The target is the flagellar protein FliL from Gammaproteobacteria, possibly a single domain of it.

Target sequence: MKIPFILLLALLSTTSVKAADYAYFGFEPSIVTNYVAVKKKMGYVRLTVELMIEDSSNYDVVEHHSPLLRDAIIDIIGQQPEAKVRSINGRHEIQRLCEERVKQLLEQETGKPLIKKLLFTQWLDN

Starting antibody Fv, numbered sequentially along each chain: VH: QVQLVQSGAEVKKPGSSVKVSCKASGYTFTGFQMHWVRQAPGQGLEWIGYINPLTGDTEYNQKFKDKATITADESTNTAYMELSSLRSEDTAVYYCARFNLYFGYWGQGTLVTVSS VL: DIQMTQSPSTLSASVGDRVTITCSASSSVEFLHWYQQKPGKAPKLLIYTAEVLKSGVPARFSGSGSGTEFTLTISSLQPDDFATYYCHQTDDLPLTFGQGTKVEVK

Predicted structure:
């Protein structure tokens, strides 16, 4: 009379939850463009733009496409009326438009939007 | 896609006038100034002036103030430049160009030849 | 008016050469751009605000400079690069171009 004890080694499979691994891409040099001025003079704005990259392994891919993304941001801001450029609420709308367009372009080029957020970290208008 | 399509080549006699068109597509026409640039045969680029299609406001290079008249039609997304009192020296290729700090998009050019 | 002066007016070069074109402004400018033009074609933007490469332009093109002195460099000239190059300022009206630099086959 002896019952063989089979020792079951319970392997606790810990699924590694990948922490959010953001990287930031800053456009260098800063972005300068004009906007639709109400008067005859040309209006311009200088801004610093950063992209919050969802998964830092995508940094090089985002950087590779940065000329396309910069051109798109300039195109959006260049169409904006002076009143929107000079107001806080207008700048938030411009930021949303730029973010949406950048995500769209990255999705078209790579299959995924790659960024979580587009940030304006400095805004100087004349 | 942004396109600027200009009217065809013109042959004109001295003293007459010509109106060159520039039809825009692929963007919000009133969102950008439309500029005009000329290039005489074998010569460089020379800025003529612009229109703001939203407001109708124009600015001209002083050299062309009495020569060129720039207009726009929002309903057809078309800018125009009229050159008056043509002389042989007005023989050139005339370009429209969309301005956003620089000229990122250009029309194909319109050759205007002034000869007797 | 801001005068833009390019140097040289004509440059003879071979494929693979490093080409340097300079542009001098009569007063300080911030918004300096470079265009390439081939015969019978409209100008094409290469570089804007002195150093920013336009999307789709090959990396062998680069720009530098500030104030009154600016440089366009082609690191290794290719057959497609034989053309005329213009600098352009958009700081003040009237907008002005340099007189052009023709890069031709040696």
């Amino acid at each position: 009379m002896k019952i063989p004890f089979i020792l079951l080694l319970a392997l606790l499979s810990t699924t590694s939850v990948k922490a959010a691994d953001y990287a930031y891409f800053g456009f260098e040099p800063s972005i300068v463009t004009n906007y639709v001025a109400v008067k005859k003079k040309m209006g311009y704005v200088r801004l610093t733009v950063e992209l919050m990259i969802e998964d830092s392994s995508n940094y090089d891919v985002v950087e590779h496409h940065s000329p396309l993304l910069r051109d798109a941001i300039i195109d959006i801001i260049g169409q904006q009326p002076e009143a929107k450029v000079r107001s806080i609420n207008g700048r938030h709308e411009i930021q949303r438009l730029c973010e949406e367009r950048v995500k769209q372009l990255l999705e078209q080029e790579t299959g995924k939007p790659l960024i979580k957020k587009l940030l304006f970290t400095q805004w100087l208008d004349n | 896609q942004v396109q600027l399509v200009q009217s065809g080549a013109e042959v004109k006699k001295p003293g007459s006038s010509v109106k060159v068109s520039c039809k825009a597509s692929g963007y919000t026409f009133t969102g950008f100034q439309m500029h005009w640039v000329r290039q005489a045969p074998g010569q460089g680029l020379e800025w003529i002036g612009y229109i703001n299609p939203l407001t109708g406001d124009t600015e001209y290079n002083q050299k062309f103030k009495d020569k060129a008249t720039i207009t726009a039609d929002e309903s057809t997304n078309t800018a125009y430049m009229e050159l008056s009192s043509l002389r042989s020296e007005d023989t050139a290729v005339y370009y429209c160009a969309r301005f956003n700090l620089y000229f990122g998009y250009w029309g194909q050019g319109t050759l205007v030849t002034v000869s007797s | 008016d801001i005068q833009m002066t390019q140097s040289p007016s004509t440059l003879s070069a071979s494929v693979g050469d490093r080409v340097t074109i300079t542009c001098s402004a009569s007063s300080s400018v911030e918004f300096l751009h470079w265009y390439q033009q081939k015969p019978g074609k409209a100008p094409k933007l290469l570089i804007y605000t002195a150093e920013v490469l336009k999307s789709g332009v090959p990396a062998r093109f680069s720009g530098s400079g500030s104030g009154t002195e600016f440089t366009l460099t082609i690191s290794s000239l290719q057959p497609d690069d034989f053309a005329t190059y213009y600098c352009h300022q958009t700081d003040d009206l009237p907008l002005t171009f340099g007189q052009g630099t023709k890069v031709e086959v040696k």

All structures and binding outcomes here are predictions, with no experimental measurement behind them.

The first step is light p.Lys54Thr, in CDR-L2, and it is expected to hurt. Light Lys54 lies against target Asp71 and forms a salt bridge with it. Threonine is short and uncharged and only grazes the aspartate, so the lost charge pair is the likely cost. The starting design remains the reference.

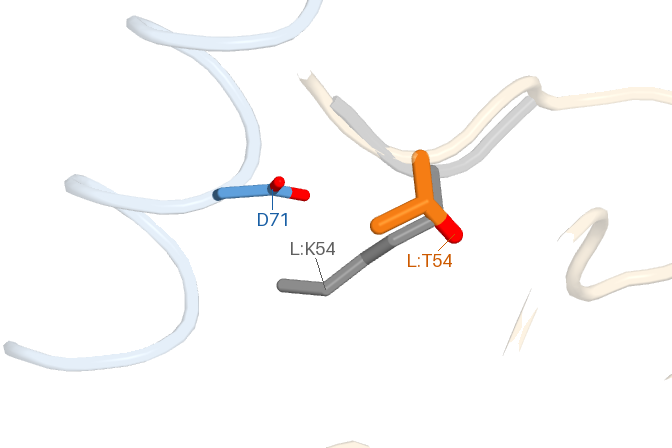
Light p.Lys54Thr is shown beside target Asp71, with the old side chain gray, the new one orange and target residues blue. Dashes in these pictures mark polar contacts in a single prediction; the text goes by what most predictions agree on, which may be fewer bonds.

Heavy p.Gly31Asn, in CDR-H1, ranks lower than the reference. Glycine hardly reaches the target, whereas asparagine rests on target Gln79 and hydrogen bonds to its backbone. Meanwhile, heavy Thr28 loses its own bond to Gln79, so the edit may merely trade one polar contact for another. It is not kept.

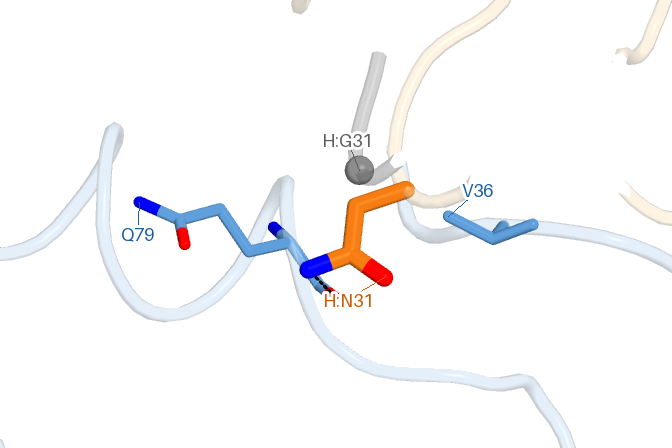
Heavy p.Gly31Asn is shown with target Val36 and Gln79.

The next step combines heavy p.Gly31Asn with light p.Glu51Ser/p.Val52Ala/p.Leu93Asp, and predicted binding is improved. Heavy Asn31 now sits against target Val36. Light Ser51 largely withdraws from target Pro29, light Ala52 keeps valine's contacts with Pro29 and Arg70, and light Asp93 gives up leucine's contact with Met42.

Elsewhere, heavy Thr55 and Asp57 meet target Val38 and Lys40, while heavy Arg98 loses its salt bridge to Asp75. Since Asn31 alone ranked lower, the light edits probably contribute, but none can be singled out. All four edits enter the reference.

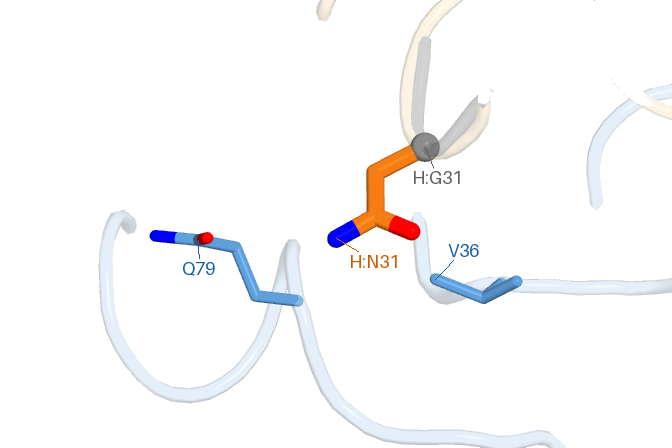
Heavy p.Gly31Asn is shown with target Val36 and Gln79, the old binder laid onto the new pose.

Heavy p.Leu101Ile, in CDR-H3, is expected to help. Leucine lies on target Val32 and Thr33. Isoleucine keeps those contacts, extends them to Asn34 and Tyr44, and makes a backbone hydrogen bond to Asn34. The two side chains are equal in size, so branching closer to the backbone probably suits the shape of this strand surface. The edit is carried forward.

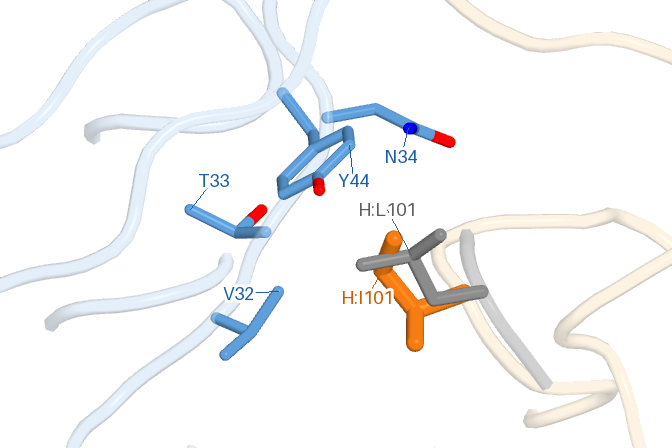
Heavy p.Leu101Ile is shown with target Val32, Thr33, Asn34 and Tyr44.

With heavy p.Asn31Ile/p.Ile101Gln and light p.Thr49Ile/p.Lys54Tyr, predicted binding is sharply reduced. The complex cannot be modelled reliably, so the new contacts are unknown. The edits remove heavy Asn31's amide, which in the reference bonds to target Gln79, make heavy 101 polar and eliminate the light-chain charge facing Asp71. They also enlarge light 49, which only brushed Pro29. Any of these could contribute, and none is kept.

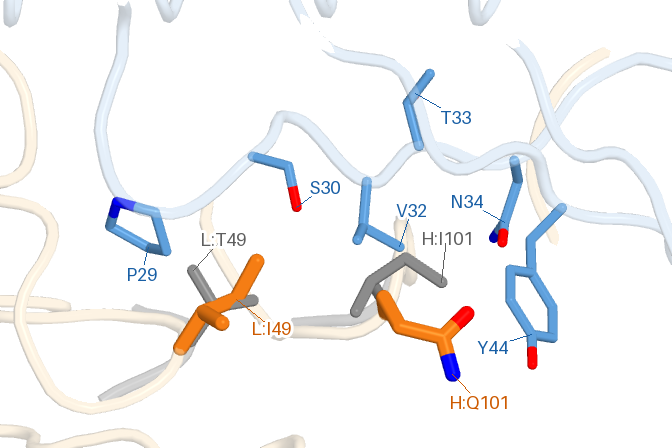
Heavy p.Ile101Gln and light p.Thr49Ile are shown with target Pro29, Ser30, Val32, Thr33, Asn34 and Tyr44.

Heavy p.Phe32Trp/p.Asp57Ala/p.Ile101Tyr/p.Tyr102Gly ranks far lower. Trp32 adds target Asp75 to phenylalanine's contacts with Gly78 and Gln79, but Ala57 lets go of Lys40 and Gly102 loses a faint touch on Ile74. Tyr101 only skims Asn34, abandoning the patch that isoleucine covered. The ring may fit poorly there, although the edits cannot be separated. The reference stands.

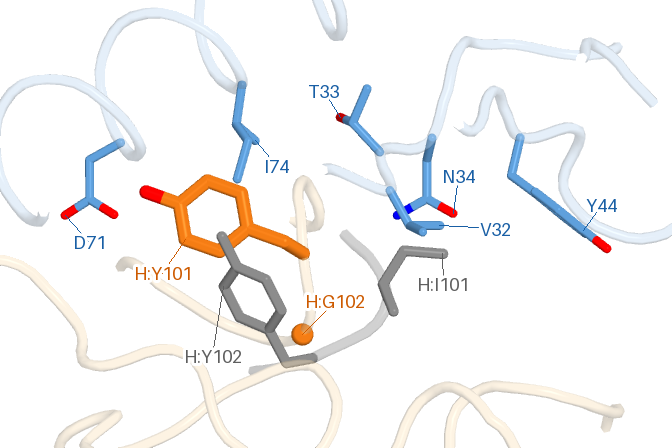
Heavy p.Ile101Tyr/p.Tyr102Gly is shown with target Val32, Thr33, Asn34, Tyr44, Asp71 and Ile74.

After heavy p.Tyr50Ile, in CDR-H2, predicted binding is essentially unchanged. Isoleucine settles against target Lys41, which tyrosine scarcely met, and heavy Asn52 gains a hydrogen bond to the Lys39 backbone. However, heavy Ile101 loses its hold on Asn34, and light Phe31 leaves Tyr44. Gains and losses appear to cancel, and the reference keeps tyrosine.

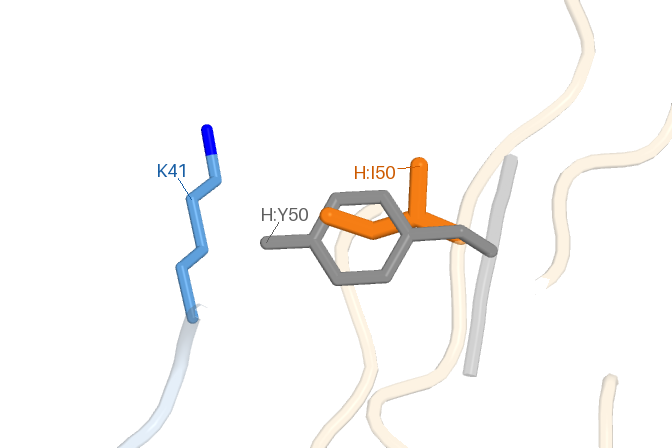
Heavy p.Tyr50Ile is shown with target Lys41.

Heavy p.Gln33Tyr, in CDR-H1, is expected to hurt. Tyrosine retains glutamine's contact with target Met42 and adds hydrogen bonds to the backbone of Lys39, Lys40 and Met42, while heavy Asn31 loses its bond to Gln79. The contacts look richer and do not readily explain the result. Perhaps the rigid ring is awkward to accommodate beside this loop. The edit is dropped.

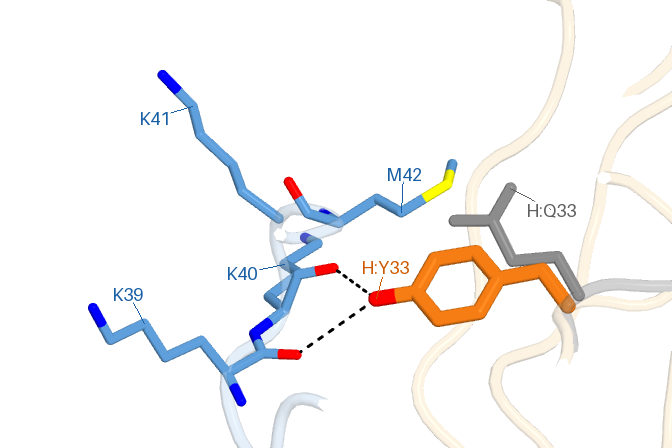
Heavy p.Gln33Tyr is shown with target Lys39, Lys40, Lys41 and Met42.

Heavy p.Ile101Asn on its own greatly reduces predicted binding. Where isoleucine covered target Val32, Thr33, Asn34 and Tyr44, asparagine makes only glancing contact with Val32 and Asn34. Light Phe31 also leaves Tyr44, and the bond from heavy Asn31 to Gln79 disappears. A small polar amide seems unable to replace a hydrocarbon side chain on this patch, so Ile101 stays.

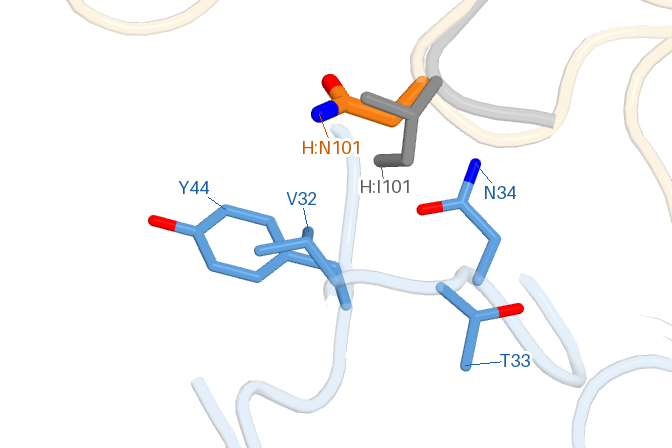
Heavy p.Ile101Asn is shown with target Val32, Thr33, Asn34 and Tyr44.

The step pairing heavy p.Tyr50Ala/p.Asp57Glu/p.Phe99Trp with light p.Lys54Arg ranks lower. Heavy Ala50 loses a weak touch on target Lys41, Glu57 still meets Lys40, and Trp99 is as marginal at Asn34 as phenylalanine was. Light Arg54 preserves the salt bridge to Asp71. The cost may be indirect, since heavy Glu59 loses its salt bridge to Lys40 and heavy Ile101 its backbone bond to Asn34. The reference is retained.

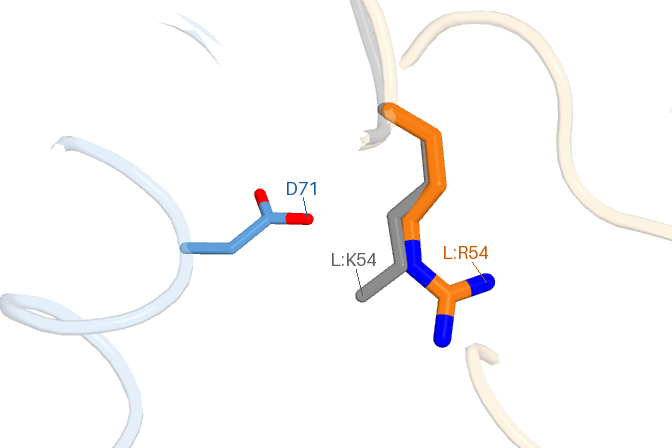
Light p.Lys54Arg is shown with target Asp71.

Light p.Lys54Thr returns, now on the current reference, and predicted binding is reduced. Threonine just brushes target Pro67 and Asp71, and the salt bridge is gone. The same result in two backgrounds strengthens the inference that Asp71 favors a long, positively charged partner. Lysine stays.

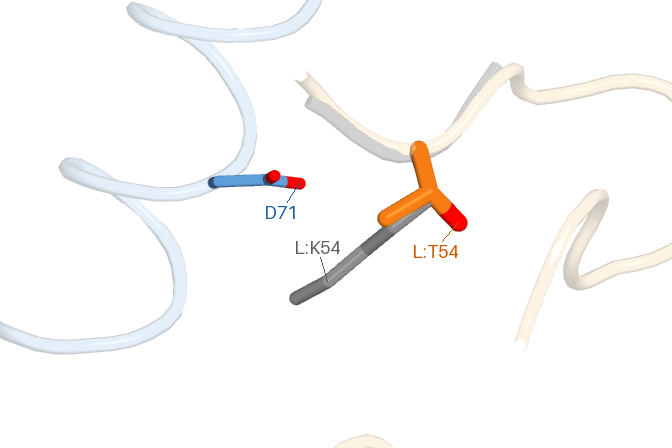
Light p.Lys54Thr is shown with target Asp71.

Heavy p.Leu54Tyr/p.Thr55Arg/p.Asp57Ser together with light p.Ser55Asn is expected to hurt badly. Heavy Tyr54 sits more firmly on target Val38 than leucine did, and Arg55 adds contact with Lys39 and a bond to the Val38 backbone. Light Asn55 keeps the backbone bond to Asp71 and reaches Pro67 and Leu68.

Against these gains, heavy Ser57 releases target Lys40, heavy Ile101 leaves Asn34, and heavy Asn31 loses its bond to Gln79. Adding a positive charge and removing a negative one beside target Lys39, Lys40 and Lys41 is plausibly unfavorable, though no edit is isolated. All are discarded.

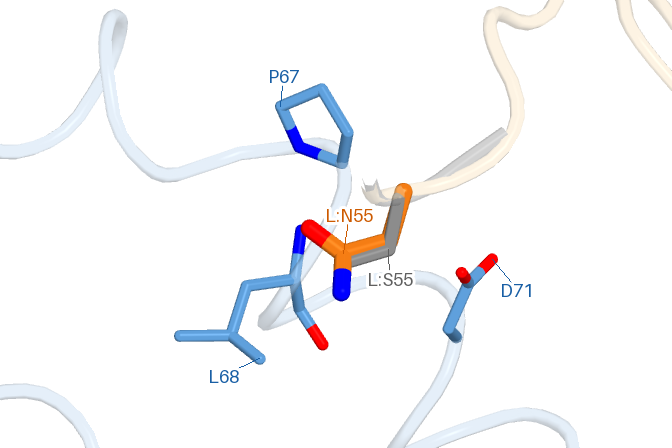
Light p.Ser55Asn is shown with target Pro67, Leu68 and Asp71.

Heavy p.Gln33Met ranks higher. Glutamine lay on target Met42, whereas methionine lies on Lys41, and heavy Tyr50 joins it there. Contact with target Asn34 shifts from heavy Ile101 to heavy Phe32 and the Asn31 backbone. A flexible, nonpolar side chain may suit the hydrocarbon stem of lysine better than glutamine's amide does, without the bulk of tyrosine. This design becomes the reference.

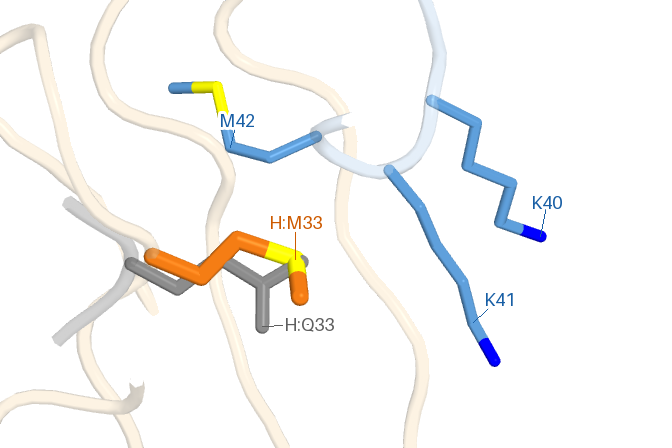
Heavy p.Gln33Met is shown with target Lys40, Lys41 and Met42.

Predicted binding falls steeply with heavy p.Asn52Thr/p.Asp57Ser/p.Asn100Phe and light p.Ser55Gly, and no trustworthy pose emerges. In the reference, heavy Asn52 bonds to the backbone of target Ala37 and Lys39, and heavy Asn100 to Thr33 and the Asn34 backbone. Heavy Asp57 meets Lys40, and light Ser55 meets Asp71. Phenylalanine cannot supply an amide's hydrogen bonds, but with so many polar groups altered, the cause remains uncertain. The edits are rejected.

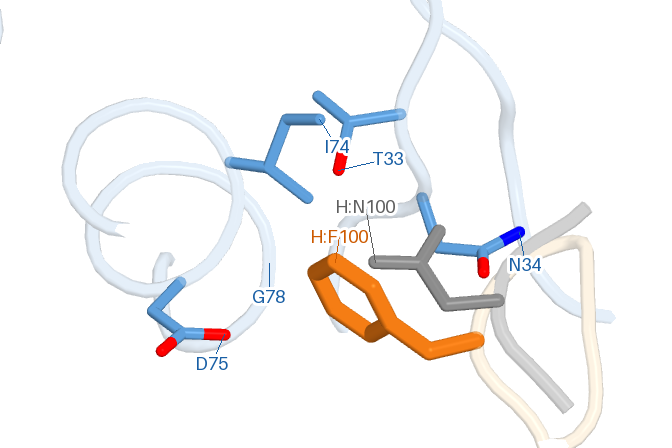
Heavy p.Asn100Phe is shown with target Thr33, Asn34, Ile74, Asp75 and Gly78.

Heavy p.Thr28Ser/p.Asn52Gln/p.Phe99Val with light p.Phe31Tyr ranks much lower. Heavy Ser28 remains peripheral at target Gln79, Val99 loses a slight touch on Asn34, and light Tyr31 stays on Val32 while adding a bond to Arg46. Heavy Gln52 keeps contact with Met42 but loses asparagine's bonds to the Ala37 and Lys39 backbone, and heavy Tyr50, Leu54 and Thr55 lose contacts with the same loop. The longer amide may upset that fit, though it is not tested alone. The reference holds.

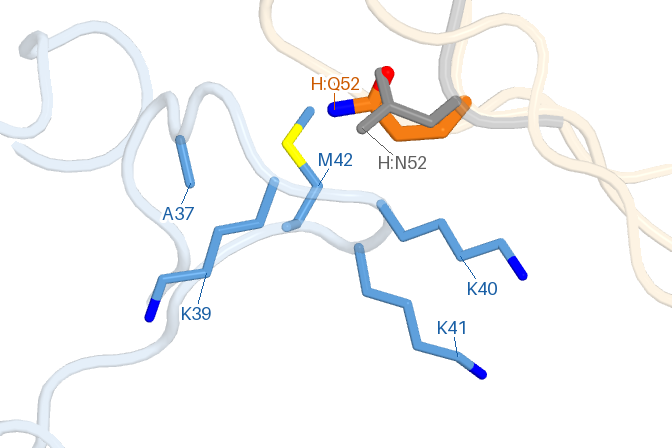
Heavy p.Asn52Gln is shown with target Ala37, Lys39, Lys40, Lys41 and Met42.

The best design overall carries heavy p.Gly31Asn/p.Gln33Met/p.Leu101Ile and light p.Glu51Ser/p.Val52Ala/p.Leu93Asp. It ranks far higher than the starting design, and its interface is predicted with confidence.

Final sequence: VH: QVQLVQSGAEVKKPGSSVKVSCKASGYTFTNFMMHWVRQAPGQGLEWIGYINPLTGDTEYNQKFKDKATITADESTNTAYMELSSLRSEDTAVYYCARFNIYFGYWGQGTLVTVSS VL: DIQMTQSPSTLSASVGDRVTITCSASSSVEFLHWYQQKPGKAPKLLIYTASALKSGVPARFSGSGSGTEFTLTISSLQPDDFATYYCHQTDDDPLTFGQGTKVEVK

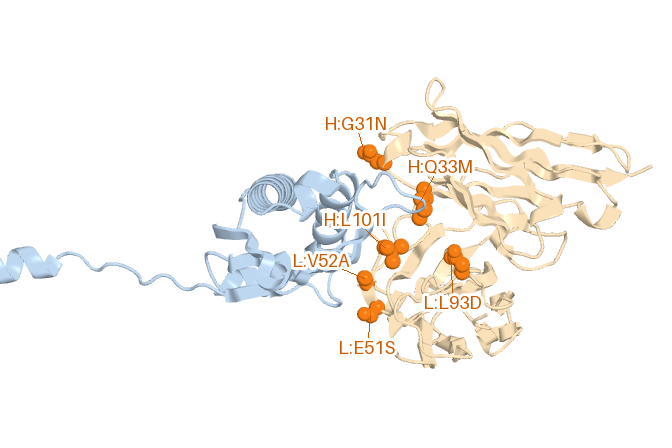
The final complex is shown with the target pale blue, the binder pale orange and side chains that differ from the start as orange spheres.

For FliL, the predictions most clearly favor a branched hydrophobic residue at heavy 101, preferably isoleucine, against target Val32 and Tyr44. They also favor flexible, nonpolar methionine at heavy 33 against Lys41, and lysine at light 54 to pair with Asp71.

Other preferences rest on modelled contacts and combined edits. Heavy Asn52 and Asn100 supply short amides that bond to the target's loop backbone and to Thr33 and Asn34, while heavy Asn31 and Phe32 cover Gln79. Acidic side chains complement the target's basic ones: heavy Asp57 and Glu59 meet Lys40, light Glu30 pairs with Arg46, and light Asp93 pairs with Lys41 in the final model. Light Tyr48 lies along the helix at Arg70, Asp71 and Ile74.

The predictions argue against asparagine at heavy 101, tyrosine at heavy 33 and threonine at light 54. More tentatively, they discourage a ring at heavy 101, replacing heavy Asn52 or Asn100, and adding positive charge beside the lysine-rich loop. Extra hydrogen bonds alone are a poor guide, since several designs gain them and still rank lower.